# Mutating a nanobody against a Pseudomonas LysR-type protein

The starting design was a nanobody (VHH) that rested all three of its CDR loops against a helical surface of the target, an HTH lysR-type domain-containing protein from Pseudomonas. All structures and binding changes described here came from computational prediction, not laboratory measurement.

Target sequence: MSNPPLVPLHTLWFFEAVARQKSFTKASRVLSVTQSAVSKQVKNLESNLGLELFERRGPEVALTEAGAMLLECVQPMLLALNQTVQSLKRR

Starting nanobody: EVQLQESGGGLVQAGGSLRLSCAASGSISSAAAAGWYRQAPGKQREVVAVILSSGRPAYVDSVKGRFTISRDNAKNTVYLQMNSLKPEDTAVYYCNVMQDFGTGKSEWGKGTLVTVSS

Residues are numbered sequentially along each chain, not by an antibody scheme. In CDR3, Phe101 lay among target Trp13, Glu16, Leu78 and Leu79, while Asp100 formed a salt bridge with target Arg20. That arginine also met binder Ser30, Ala32, Ser53 and Gln99. In CDR2, Leu52 covered target Gln75, Pro76 and Leu79. This design was the first baseline, the running best on which each trial was built and against which it was compared.

## Trial 1

Aspartate in place of Ser30 in CDR1 had a neutral predicted effect and was not kept. Both residues hydrogen-bonded to target Arg20 and Gln21 through the backbone, which a side-chain swap can leave intact.

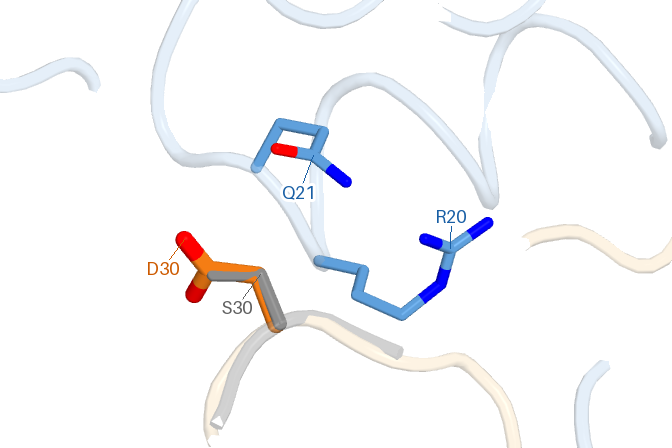
Aspartate (orange) in place of Ser30 (gray), with target Arg20 and Gln21 (blue). These views use one predicted model apiece and draw its polar contacts as dashes; the text follows the consensus of the predictions, so the two can differ.

## Trial 2

Lysine in place of Gln99 in CDR3 was predicted to diminish binding and was dropped. The glutamine's backbone had hydrogen-bonded to target Arg20, whereas the mutant could not be placed reliably. A positive charge near that arginine may have been unfavorable.

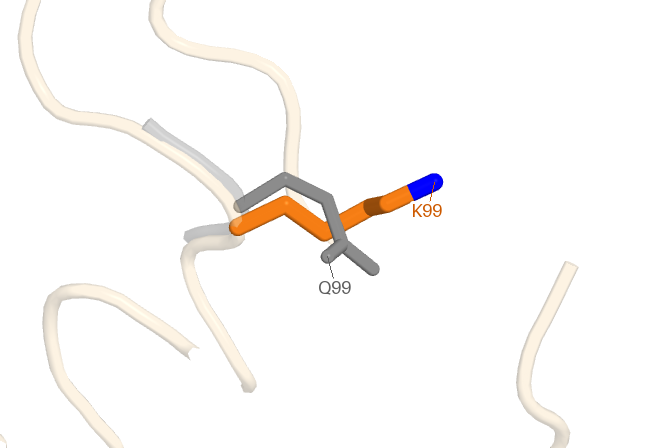
Lysine in place of Gln99, with no target residue near enough to draw.

## Trial 3

With glycine in place of Ala32 in CDR1, the predicted effect was negative, and the baseline stood. Alanine had rested against target Arg20, and the mutant's pose was uncertain. Removing the methyl group may have cost that contact and loosened the loop.

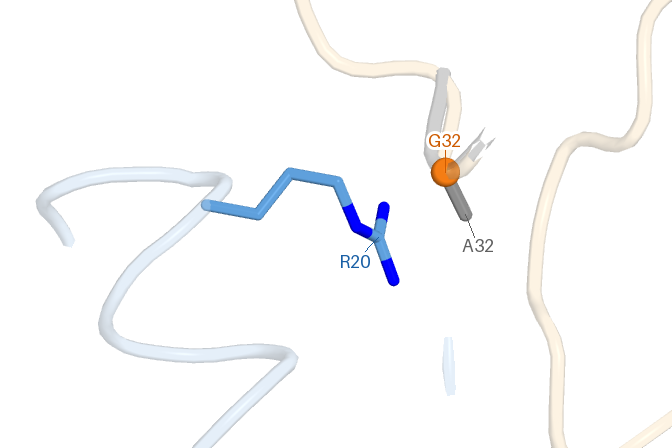
Glycine in place of Ala32, beside target Arg20.

## Trial 4

Glutamate in place of Asp100 and leucine in place of Phe101 were together predicted to diminish binding, so the pair was discarded. These CDR3 positions had supplied the salt bridge to target Arg20 and the ring against Trp13, Glu16, Leu78 and Leu79. No dependable pose emerged, and this trial alone could not separate the two mutations.

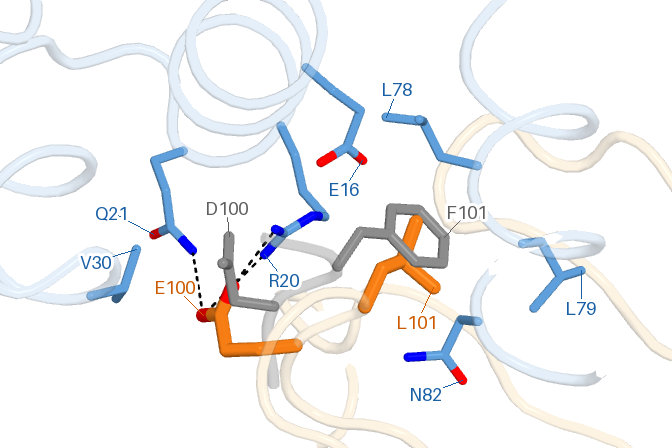
Glutamate and leucine in place of Asp100 and Phe101, near target Glu16, Arg20, Val30, Leu78 and Leu79.

## Trial 5

Tyrosine in place of Phe101, with isoleucine in place of Thr103, left predicted binding about level, and neither was retained. Tyrosine reproduced the phenylalanine's contacts, suggesting that the site accepted either ring. Threonine had grazed target Val30 and Leu31, whereas isoleucine lay against Val85 and Lys89.

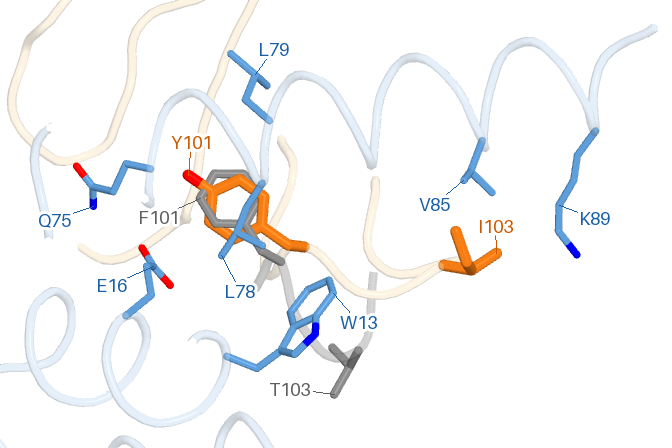
Tyrosine and isoleucine in place of Phe101 and Thr103, near target Trp13, Leu78, Leu79, Val85 and Lys89.

## Trial 6

Tyrosine in place of Leu52 in CDR2 and methionine in place of Gly102 in CDR3 were predicted to boost binding greatly. Both entered the baseline.

Tyrosine covered target Gln75, Pro76 and Leu79, as leucine had. Methionine settled against target Trp13 and Leu31, which glycine had only skimmed, plausibly burying more hydrophobic surface. Elsewhere, binder Tyr37 gained a hydrogen bond to target Gln83, and binder Arg56 and Phe101 gained packing against target Glu72 and Gln75, respectively. Binder Ser30 lost its bond to target Gln21. The gain could not be assigned to either mutation alone.

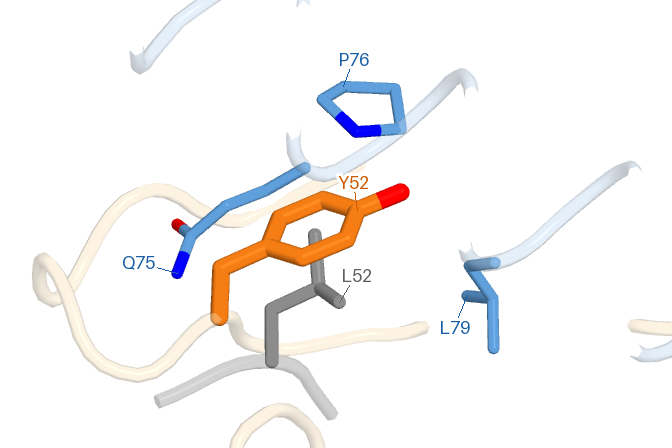
Tyrosine in place of Leu52, with target Gln75, Pro76 and Leu79.

## Trial 7

Leucine in place of Met102 had a strongly negative predicted effect, so methionine stayed. Leucine still contacted target Trp13 and Leu31, although binder Asp100 drew away from target Glu16 and Val30. The contacts did not readily explain so large a loss; the unbranched methionine may have fitted better.

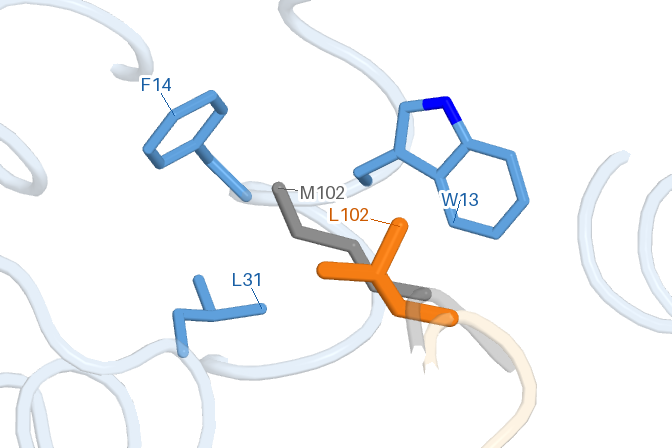
Leucine in place of Met102, with target Trp13, Phe14 and Leu31.

## Trial 8

Isoleucine in place of Ser106 in CDR3 was predicted to diminish binding sharply and was rejected. Serine had only brushed target Gln86, yet the mutant had no reliable placement. A branched hydrophobic group may have suited this polar spot poorly.

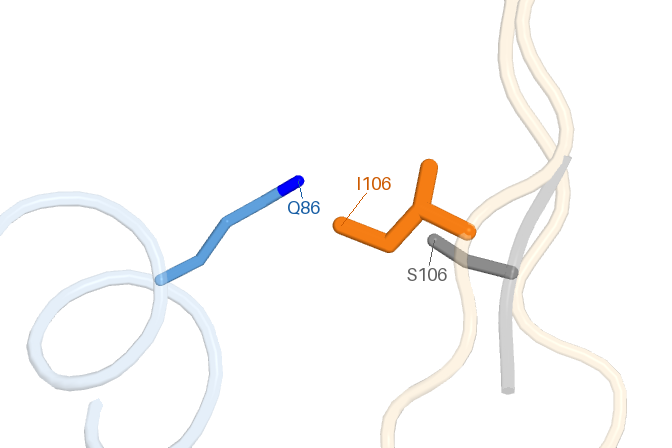
Isoleucine in place of Ser106, beside target Gln86.

## Trial 9

For leucine in place of both Tyr52 and Phe101, the predicted effect was strongly negative, and the baseline was unchanged. Both rings had contacted target Gln75 and Leu79, among other residues. Without them the pose was uncertain, perhaps because the smaller side chains covered that helix less fully.

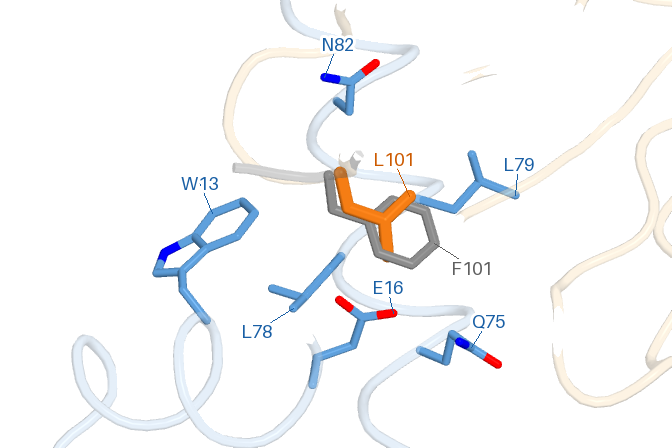
Leucine in place of Phe101, with target Trp13, Glu16, Gln75, Leu78, Leu79 and Asn82.

## Trial 10

Lysine in place of Ser53 in CDR2 was predicted to diminish binding greatly and was not kept. Serine had sat against target Arg20 and hydrogen-bonded to Gln75. The mutant gave no trustworthy pose, possibly because a long, positive side chain crowded and repelled the arginine.

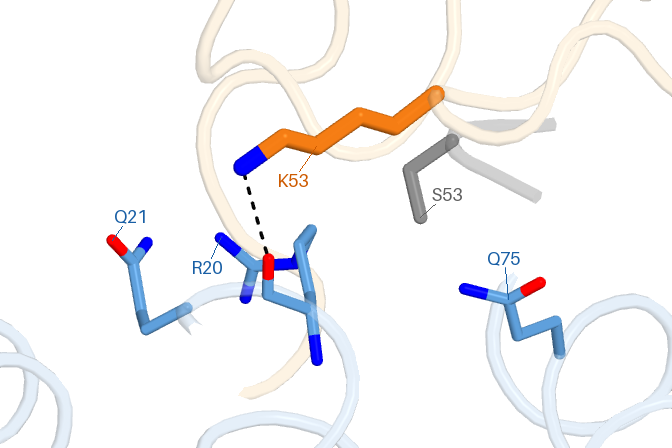
Lysine in place of Ser53, with target Arg20, Gln21 and Gln75.

## Trial 11

On its own, leucine in place of Phe101 had a strongly negative predicted effect, so phenylalanine remained. Leucine preserved the contacts with target Glu16, Leu78 and Leu79 and the backbone bond to Asn82, but lost Trp13 and Gln75. Given the earlier tolerance of tyrosine, an aromatic ring appeared necessary to span this site.

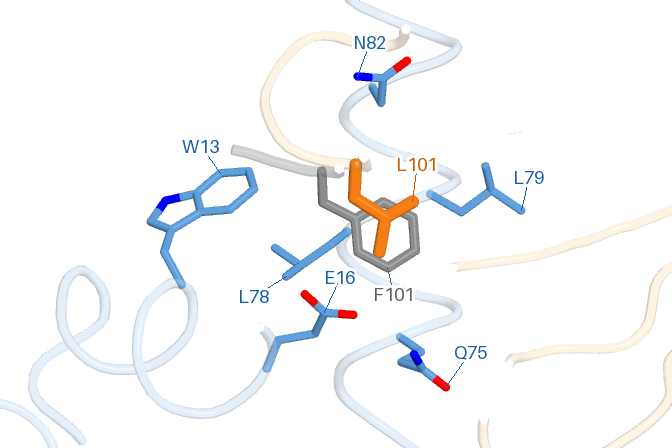
Leucine in place of Phe101, among target Trp13, Glu16, Gln75, Leu78, Leu79 and Asn82.

## Trial 12

Asparagine in place of Arg56 in CDR2 was predicted to diminish binding severely and was discarded. Arginine had hydrogen-bonded to the backbone of target Glu72 and leaned on Glu72 and Pro76. Asparagine, probably too short to reach, made no lasting contact, and the nanobody adopted a different pose.

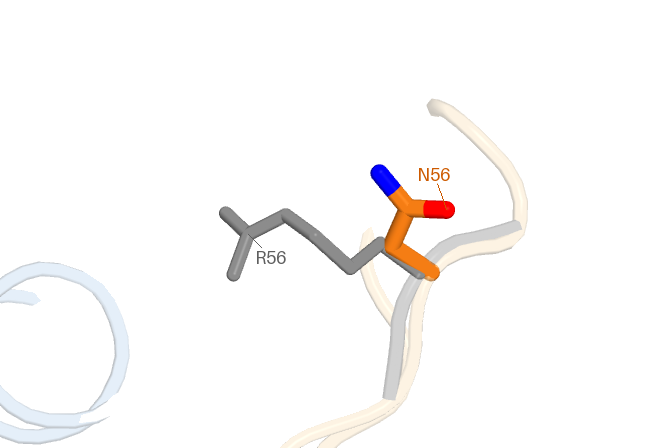
Asparagine in place of Arg56, with the old binder overlaid on the new pose and no target residue near enough to draw.

## Trial 13

Glutamate in place of Asp100, this time alone, was predicted to boost binding and joined the baseline. It kept the salt bridge to target Arg20, remained near the like-charged Glu16 and lost the contact with Val30. Its extra methylene may have improved the bridge's geometry, though the contacts showed no clear cause. The result pointed to binder Leu101 as the liability in trial 4.

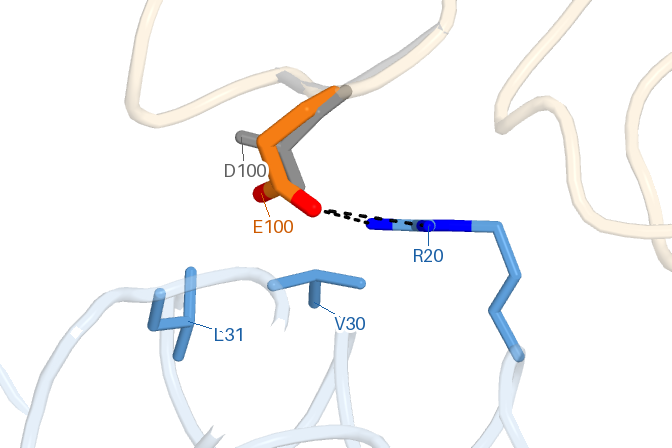
Glutamate in place of Asp100, with target Arg20, Val30 and Leu31.

## Trial 14

Asparagine in place of Arg56, combined with glycine in place of Met102, had a strongly negative predicted effect, and neither was adopted. Arginine had contacted target Glu72, and methionine had lain against Trp13, Phe14 and Leu31. Neither replacement engaged the target consistently, and the pose changed, as it had with the asparagine alone.

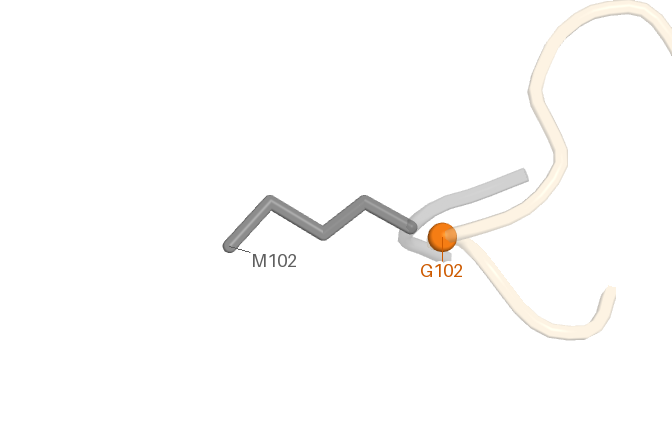
Glycine in place of Met102, with the old binder overlaid on the new pose and no target residue near enough to draw.

## Trial 15

Aspartate in place of Ser30 was tried again; its predicted effect was now positive, and it was carried forward. The backbone bond to target Arg20 persisted. Binder Tyr37 and Met98 gained packing against target Gln83 and Leu79, respectively, and binder Ser106 hydrogen-bonded to target Gln86. A negative charge near the arginine may have helped, but the neutral result in trial 1 suggested that any benefit depended on the intervening mutations.

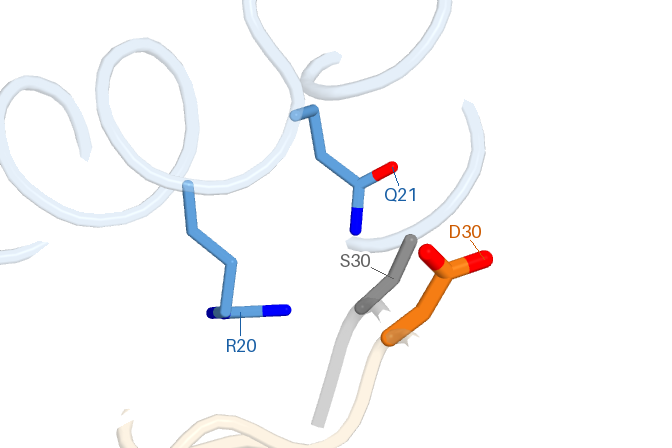
Aspartate in place of Ser30, with target Arg20 and Gln21.

## Trial 16

Glutamine in place of Ala58 in CDR2 left predicted binding essentially unchanged and was not retained. Alanine had made no stable contact, and glutamine only grazed target Pro76, consistent with a peripheral position. The contacts just gained by binder Met98 and Ser106 disappeared.

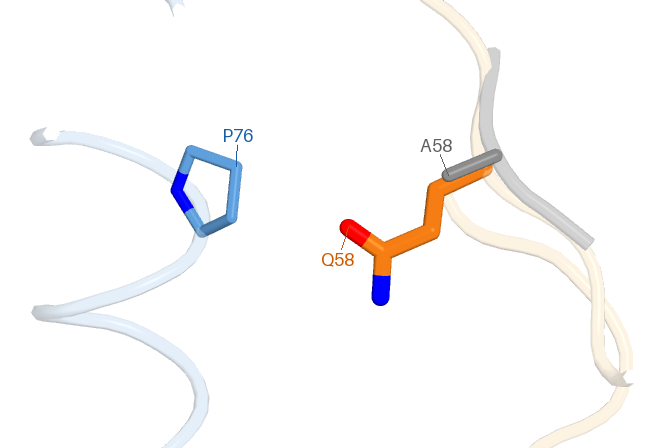
Glutamine in place of Ala58, beside target Pro76.

## Trial 17

With methionine in place of Tyr52 and glutamate in place of Ser106, the predicted effect was neutral, and the baseline held. Methionine covered the same target residues as tyrosine. Glutamate traded the hydrogen bond to target Gln86 for glancing contacts with Gln86 and Arg90. Binder Tyr37 lost its hold on target Gln83, but a new backbone bond from binder Gly104 to target Gln86 may have helped compensate.

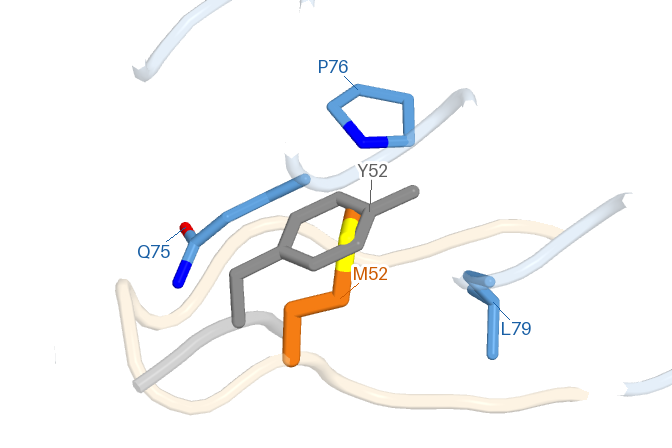
Methionine in place of Tyr52, with target Gln75, Pro76 and Leu79.

## Trial 18

Threonine in place of Gly104 in CDR3 was predicted to diminish binding greatly and was rejected. Glycine had lightly touched target Asn82 and Gln86, whereas threonine pressed against Gln86 and bonded to it through the backbone. However, binder Met102 lost target Phe14, and binder Glu100 shifted from target Leu31 to Val30. The loop may have needed glycine's flexibility more than the added contact.

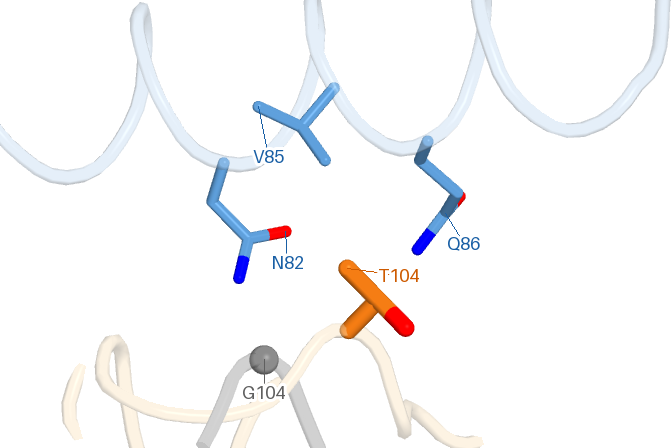
Threonine in place of Gly104, with target Asn82, Val85 and Gln86.

## The final design and what the target favors

The best design came from trial 15 and was predicted to bind far better than the start. It carried aspartate in place of Ser30, tyrosine in place of Leu52, glutamate in place of Asp100 and methionine in place of Gly102.

Final nanobody: EVQLQESGGGLVQAGGSLRLSCAASGSISDAAAAGWYRQAPGKQREVVAVIYSSGRPAYVDSVKGRFTISRDNAKNTVYLQMNSLKPEDTAVYYCNVMQEFMTGKSEWGKGTLVTVSS

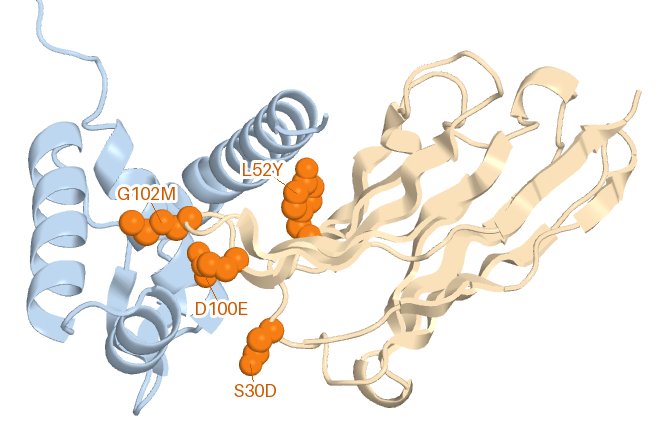
The whole final complex, with the target pale blue, the binder pale orange and the side chains that differ from the start as orange spheres.

The predictions favored a hydrophobic center, with an aromatic ring at binder position 101 spanning target Trp13, Leu78 and Leu79, and methionine at 102 against target Trp13, Phe14 and Leu31. Tyrosine or methionine at binder position 52 suited target Gln75, Pro76 and Leu79, although neither was tested alone.

Around target Arg20, they favored glutamate at binder position 100, small residues such as Ala32 and Ser53 and, once the other mutations were present, aspartate at 30. Binder Arg56 was preferred over asparagine, although it was not among the final design's contacts.

The changes to avoid in the binder, by these predictions, were lysine at 53 or 99, leucine at 101 or 102, glycine at 32, and beta-branched residues in place of the flexible Gly104 or the polar Ser106.